Student: The target is a Peptidase C39 domain-containing protein from Chloroflexota, and the binder is a nanobody, with residues counted straight along each chain.
Target sequence: MPKPSIIPLEHHQQEHSASCLAACAVMVWSHLGVSVPEAEMRRILKTRPYAGAHPINLLRLSELGYTGWPFEGTEQGLRQRVVEGQPVIVCLWTAVLRHWADRSGADYQHTVVVVGWDDSSVLVHDPVLQYGPIELSWSEFRDTWRYTRQMMAVIEPSE
Starting nanobody: QVQLQESGGGLVQAGGSLTLSCAVSGLTFDDFPFGWFRQAPGKEREFVAAIAGDDDSTYYTDSVKGRFTISRDNAKNTVFLQMNSLKPEDTAVYYCAAFYLKNANTMLSPPSYDYWGQGTQVTVSS

Computed backbone of the complex, before any changes:
Amino acid sequence: MPKPSIIPLEHHQQEHSASCLAACAVMVWSHLGVSVPEAEMRRILKTRPYAGAHPINLLRLSELGYTGWPFEGTEQGLRQRVVEGQPVIVCLWTAVLRHWADRSGADYQHTVVVVGWDDSSVLVHDPVLQYGPIELSWSEFRDTWRYTRQMMAVIEPSE
Amino acid sequence: QVQLQESGGGLVQAGGSLTLSCAVSGLTFDDFPFGWFRQAPGKEREFVAAIAGDDDSTYYTDSVKGRFTISRDNAKNTVFLQMNSLKPEDTAVYYCAAFYLKNANTMLSPPSYDYWGQGTQVTVSS
Repeated sequence: MPKPSIIPLEHHQQEHSASCLAACAVMVWSHLGVSVPEAEMRRILKTRPYAGAHPINLLRLSELGYTGWPFEGTEQGLRQRVVEGQPVIVCLWTAVLRHWADRSGADYQHTVVVVGWDDSSVLVHDPVLQYGPIELSWSEFRDTWRYTRQMMAVIEPSE
Repeated sequence: QVQLQESGGGLVQAGGSLTLSCAVSGLTFDDFPFGWFRQAPGKEREFVAAIAGDDDSTYYTDSVKGRFTISRDNAKNTVFLQMNSLKPEDTAVYYCAAFYLKNANTMLSPPSYDYWGQGTQVTVSS
């Protein structure tokens, strides 16, 4: 499997501590040519203050002509989707992420967008950050992803 | 503790119907989103249908739209999947899931974040 080009995703920092899924969806929708404010995406996904939104709420995009569903992925499946130019939303456990060491708040389930990978690392847009993408080692990525049963989601136009 | 138990699977001829049930305990049933997922041999587990916890909106993967209906009975704490016009490609183990969003205000060890049943086999013969 050839190494992918980095998917050109415009980074969006989450506007609220619990809006990571909405921010990820904004970034992926922008890549698909759809621009909405994060506030509108938060309403579509039923984002709650402090609790956020579970990735299953991406299914609410089906009423807007898109599919987005979470599933238990594999590393091979993730790599393949990125090779095909599809950004992948993944759910990670923040307790072991090094770039979270300086963040106030509790450990929790958090979403980021995977846009690239090579033999040593995975490139992600983490909406907690002001800019991206950043690199995670495969070791760090696997450790955090397994806690969510390797949950991943893609957003695609419906047929 | 949370328990999900699927039932209603079996062998059915193509074009036939089955109803899957998922009995749920240990949750405040009315507030949770529920979903059905399936896994065919050699494939990843894939989404089939979901019902939202707050407004009961329903969602379906494209291959089952118009054939499958998810519903719930809050009095019985049960989620259902009505499967009509079944096809051989619907053959899979079907899993019920409840989706739980962890409260970010705590520094707990990795908790359960989703709850899954053990699965029920659906086999559609041609």
Everything we say about structure or binding here is a structural model's prediction, plausible but not tested in the lab. First round: Phe99 to Gln, in the third binding loop (CDR3). In the starting design, the first parent, the model can't place Phe99 reliably against the target. True or false: the Phe99 to Gln variant would outperform the parent in binding the target.

Tutor: False, it is predicted to underperform, by a plain margin, so the parent stays. Gln99 can't be placed reliably either, so contacts don't explain the loss. What is certain is that a greasy aromatic ring gives way to a polar chain.

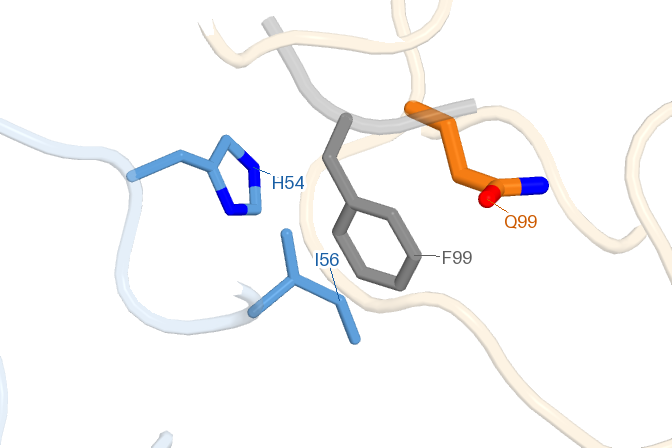
Close-up of Phe99 to Gln, with the old side chain in gray, the new one in orange and target residues His54 and Ile56 in blue. Dashes in these pictures mark polar contacts in a single prediction; the text follows the consensus of the predictions, so the two can differ.

Student: Next, Met107 to Lys, also in CDR3. Met107 has no dependable placement in the parent. Is complex formation with the target favoured or disfavoured by this replacement?

Tutor: Favoured, according to the prediction, and plainly so. The variant becomes the parent. Lys107 lightly touches the target's Asp107, and opposite charges probably help there, though the contact is slim.

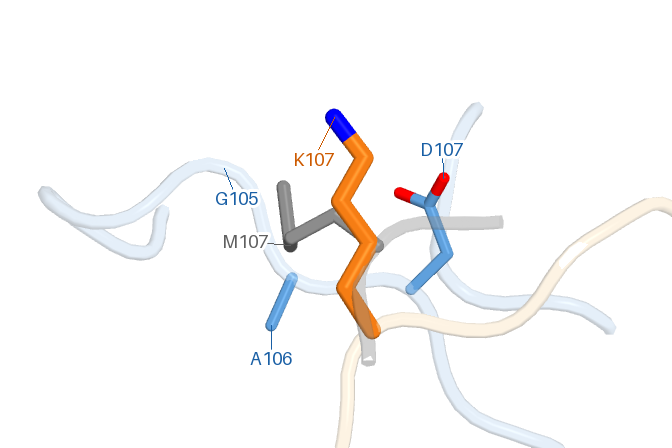
Close-up of Met107 to Lys, with target residues Gly105, Ala106 and Asp107.

Student: On that new parent, Thr106 to Gly. The binder's Thr106, in CDR3, brushes the target's Asp107 and Tyr108. If the binder carried Gly106, would its binding to the target get stronger?

Tutor: No, predicted binding stays about the same, and the parent keeps Thr106. Gly106 makes no lasting contact with the target. With no side chain it has little to offer, but the threonine's light touch was probably worth little too.

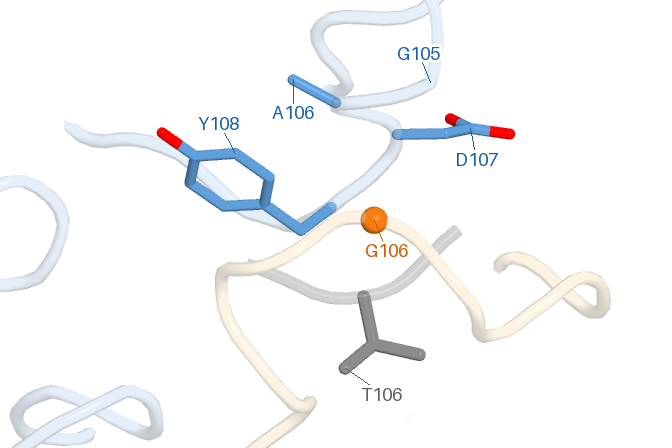
Close-up of Thr106 to Gly, with target residues Gly105, Ala106, Asp107 and Tyr108.

Student: Back to position 99, where the parent's Phe99 now sits against the target's His54 and Ile56. Hey, Phe99 to Met: good idea or bad idea for binding?

Tutor: Bad idea; predicted binding drops a long way, and the parent stands. The model no longer finds a reliable placement for residue 99. Methionine is greasy too, so the likely loss is the aromatic ring rather than greasiness as such.

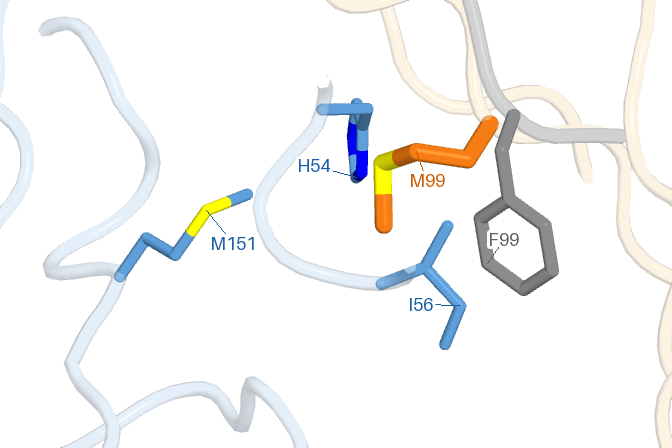
Close-up of Phe99 to Met, the variant laid onto the earlier design's pose, with target residues His54, Ile56 and Met151.

Student: Asp114 to Ser, near the end of CDR3. Asp114 hydrogen-bonds to the target's His54. Quick sanity check: gain, loss, or wash?

Tutor: A wash, by the prediction, so the parent keeps Asp114. Ser114 gives up that hydrogen bond and only grazes Glu72, Arg149 and Met151 of the target. Elsewhere, the binder's Glu44 gains a salt bridge with Arg81, Phe99 rests on Pro70, and Lys107 lies closer against Asp107. Those gains may offset the lost bond.

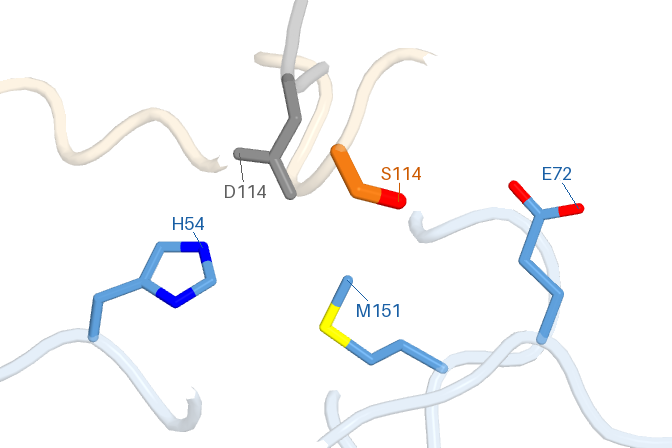
Close-up of Asp114 to Ser, with target residues His54, Glu72 and Met151.

Student: Its neighbour, then: Tyr113 to Lys. Tyr113 lies against the target's Thr148 and Arg149. Would Lys113 hurt how this binder sticks to the target?

Tutor: Yes, it's predicted to hurt badly, and the parent is unchanged. No trustworthy placement survives for Lys113. The replacement swaps an aromatic ring for a positive charge in a spot next to an arginine, which is probably unwelcome.

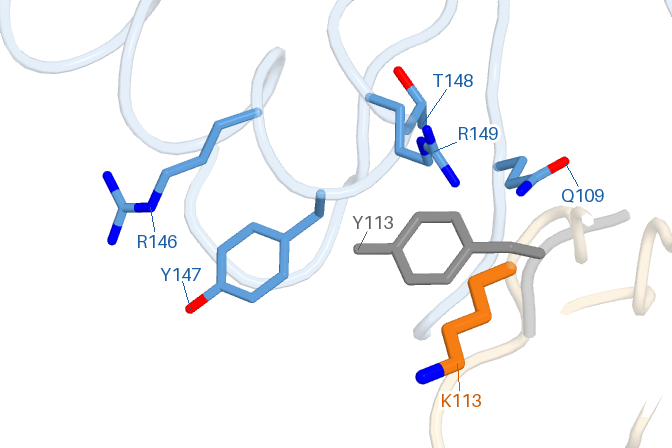
Close-up of Tyr113 to Lys, with target residues Gln109, Arg146, Tyr147, Thr148 and Arg149.

Student: Now the second binding loop, CDR2. Asp54 forms a salt bridge with the target's Arg60. True or false: the Asp54 to His variant would outperform the parent in binding the target.

Tutor: False, it is predicted to underperform by a wide margin, so Asp54 stays. His54 of the binder has no reliable placement. Histidine lacks the negative charge that paired with Arg60, which is the likely reason.

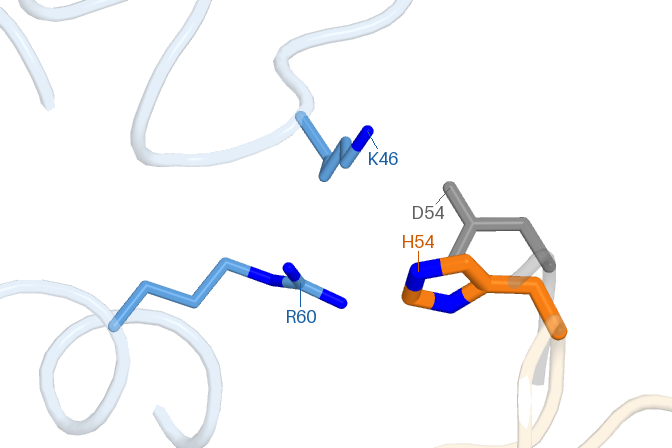
Close-up of Asp54 to His, with target residues Lys46 and Arg60.

Student: In CDR3 again, Asn105 to Tyr. Asn105 makes only slight contact with the target's Tyr50. Is complex formation favoured or disfavoured?

Tutor: Neither; predicted formation is unaffected, and the parent keeps Asn105. Tyr105 brushes Ala106, Asp107 and Tyr108 of the target instead. One set of weak contacts seems to have replaced another, despite the larger side chain.

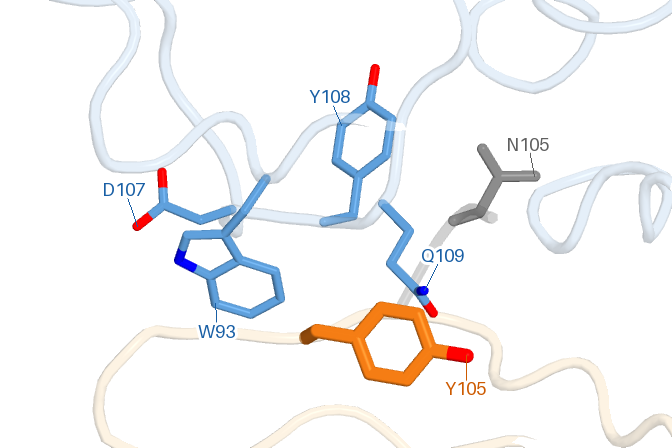
Close-up of Asn105 to Tyr, the old binder laid onto the new pose, with target residues Trp93, Asp107, Tyr108 and Gln109.

Student: Two replacements together: Asn105 to Glu and Lys107 to His. In the parent, Asn105 grazes the target's Tyr50 and Lys107 grazes its Asp107. If the binder carried both, would its binding get stronger?

Tutor: No, it is predicted to stay about the same, and the parent remains. Neither Glu105 nor His107 holds a lasting contact with the target. The contacts given up were slight, which fits the lack of change.

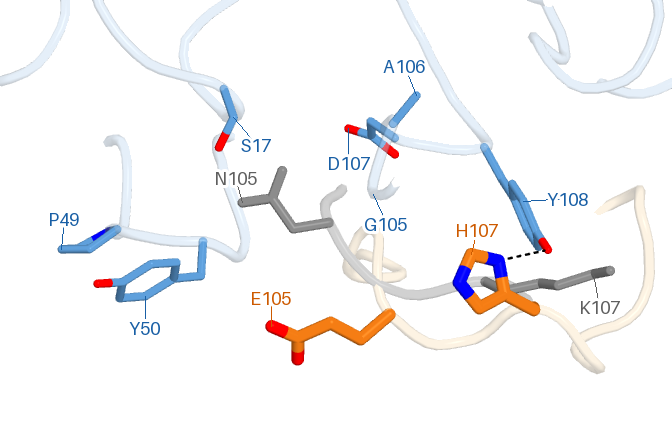
Close-up of Asn105 to Glu and Lys107 to His, with target residues Ser17, Pro49, Tyr50, Gly105, Ala106, Asp107 and Tyr108.

Student: Another pair in CDR3. Leu101 nestles against the target's Ala51, Gly52, Ala53 and His54, and Pro111 lies on Trp93 and Tyr147. Hey, Leu101 to Tyr plus Pro111 to Val: good idea or bad idea?

Tutor: Bad idea; predicted binding falls sharply, and the parent holds. Neither new residue can be placed with confidence. Both old ones had real contacts to lose, but this round can't say which replacement did the damage.

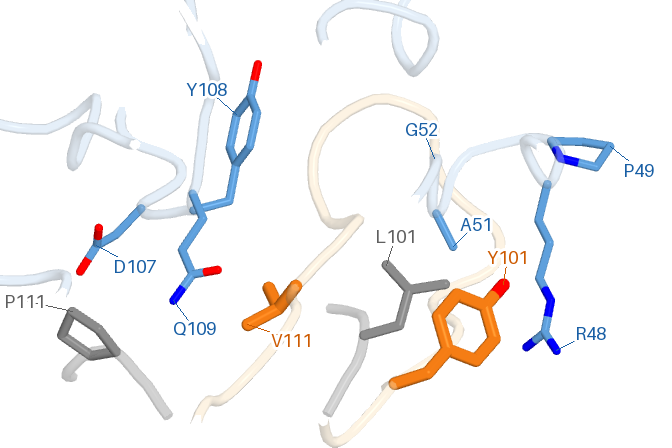
Close-up of Leu101 to Tyr and Pro111 to Val, with target residues Arg48, Pro49, Ala51, Gly52, Asp107, Tyr108 and Gln109.

Student: Tyr100 to Pro, still in CDR3. Tyr100 just reaches the target's His54. Gain, loss, or wash?

Tutor: A predicted gain, a plain one, and Pro100 goes into the new parent. The contacts don't explain it: Pro100 grazes His54 much as the tyrosine did, while Phe37 loses its contact with Trp69 and Asp55 its salt bridge with Lys46.

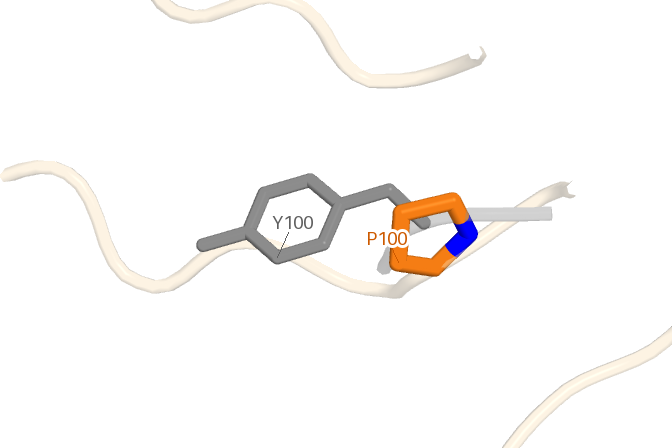
Close-up of Tyr100 to Pro, with no target residue close enough to be drawn.

Student: On this parent, Asp55 to Tyr in CDR2 together with Pro111 to Ala in CDR3. Asp55 has a salt bridge with the target's Arg60, and Pro111 lies on Trp93. Would the pair hurt how this binder sticks?

Tutor: Yes, it's predicted to hurt a great deal, so the parent stays. Both positions lose their reliable placement. One replacement removes a negative charge and the other trims a side chain, and the round doesn't separate their effects.

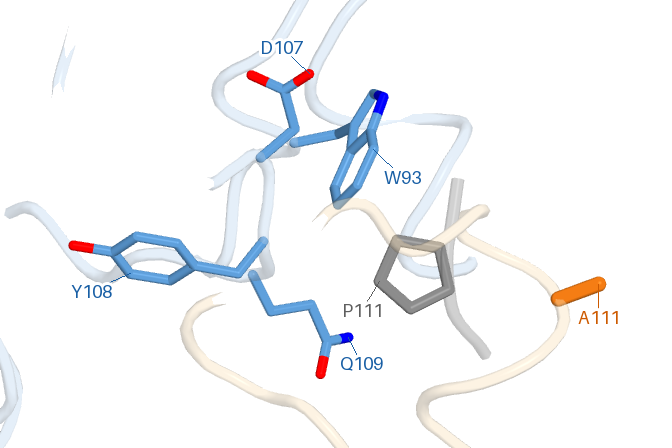
Close-up of Pro111 to Ala, the variant laid onto the earlier design's pose, with target residues Trp93, Asp107, Tyr108 and Gln109.

Student: Thr106 to Gly returns, now paired with Ser109 to Thr. Thr106 touches the target's Asp107 lightly, and Ser109 does the same to Trp93. True or false: this variant would outperform the parent.

Tutor: True, it is predicted to outperform it plainly, and both replacements carry forward. Gly106 has no lasting contact, Thr109 skims Ala51, and Pro111 even loses its contact with Trp93, so the contacts don't account for the gain. Gly106 alone made no difference on an earlier parent. That points towards Thr109 or the combination, without proving either.

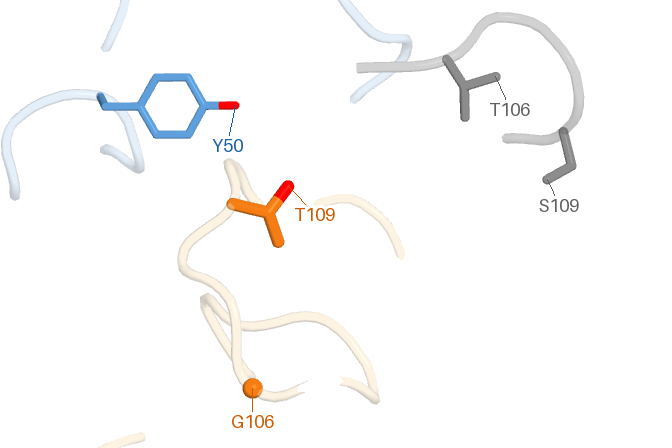
Close-up of Ser109 to Thr and Thr106 to Gly, the old binder laid onto the new pose, with target residue Tyr50.

Student: Position 99 once more: Phe99 to Leu, where Phe99 lies against the target's His54 and Ile56. Is complex formation favoured or disfavoured?

Tutor: Disfavoured, strongly, in the prediction, and the parent keeps Phe99. Leu99 has no dependable placement. Like methionine, leucine is greasy but has no ring, so this again suggests that the aromatic side chain matters.

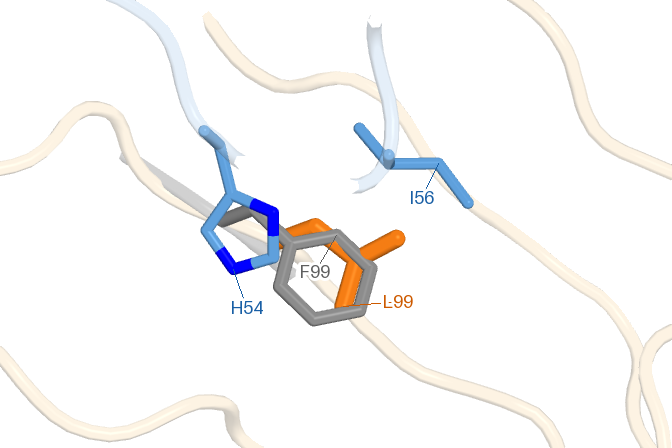
Close-up of Phe99 to Leu, with target residues His54 and Ile56.

Student: Asp55 to Asn, by itself this time. Asp55 forms a salt bridge with the target's Arg60. Would binding get stronger?

Tutor: No, it is predicted to weaken instead, plainly though not drastically, so Asp55 stays. Asn55 finds no lasting contact. Asparagine is nearly the same size but uncharged, so the missing negative charge is the likely cause.

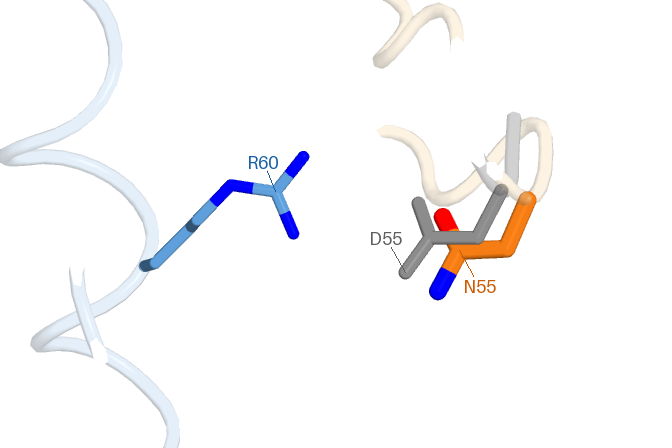
Close-up of Asp55 to Asn, with target residue Arg60.

Student: Also in CDR2, Ala52 to Phe. Ala52 only grazes the target's Arg60. Hey, good idea or bad idea?

Tutor: Good idea; predicted affinity rises plainly, and this becomes the parent. Phe52 covers Ile56, Asn57, Leu59 and Arg60, while Asp54 and Asp55 each gain a salt bridge with Lys46. The large greasy ring probably makes use of a surface that alanine was too small to cover.

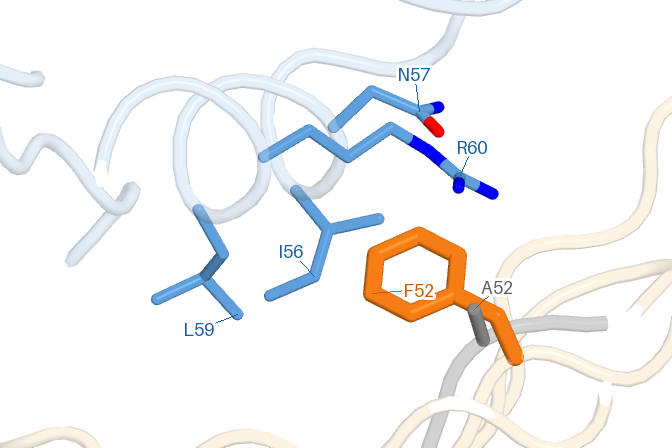
Close-up of Ala52 to Phe, with target residues Ile56, Asn57, Leu59 and Arg60.

Student: So which design comes out on top?

Tutor: That last parent, carrying Phe52, Pro100, Gly106, Lys107 and Thr109. It is predicted to bind far better than the starting design, through an interface the model now places with confidence.
Final nanobody: QVQLQESGGGLVQAGGSLTLSCAVSGLTFDDFPFGWFRQAPGKEREFVAAIFGDDDSTYYTDSVKGRFTISRDNAKNTVFLQMNSLKPEDTAVYYCAAFPLKNANGKLTPPSYDYWGQGTQVTVSS

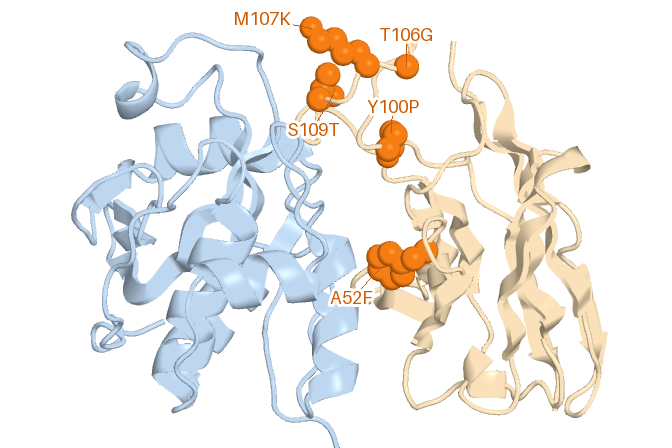
The whole final complex, with the target in pale blue, the binder in pale orange and the side chains that differ from the start as orange spheres.

Student: What does this target want from a binder?

Tutor: The predictions favor two negative charges in CDR2, Asp54 and Asp55, facing the target's Lys46 and Arg60. Avoid neutralizing Asp55 or putting histidine at 54. Beside them, they favor a large aromatic at 52, over Ile56 and Leu59.

In CDR3, keep phenylalanine at 99, against His54 and Ile56; glutamine, methionine and leucine all fare worse. Keep an aromatic at 113, which lies on Trp93 in the final model, and avoid lysine there. Leu101 and Pro111 look worth keeping, but more tentatively, since they were changed only alongside other residues.

Positions 105, 106 and 114 look tolerant. Lysine beats methionine at 107, yet histidine there, paired with Glu105, changes nothing, so that charge may not be essential. Pro100 is favored for reasons the contacts don't show.

The final model also pairs Asp31 with the target's Arg48, Glu44 with Arg81, and Arg45 with Glu72, while Phe47 and Tyr59 cover Leu59. None of those five was varied, so their importance is inferred from contacts alone. Overall, the predictions favor acidic side chains towards the target's basic patch, with aromatic rings over its greasy surface.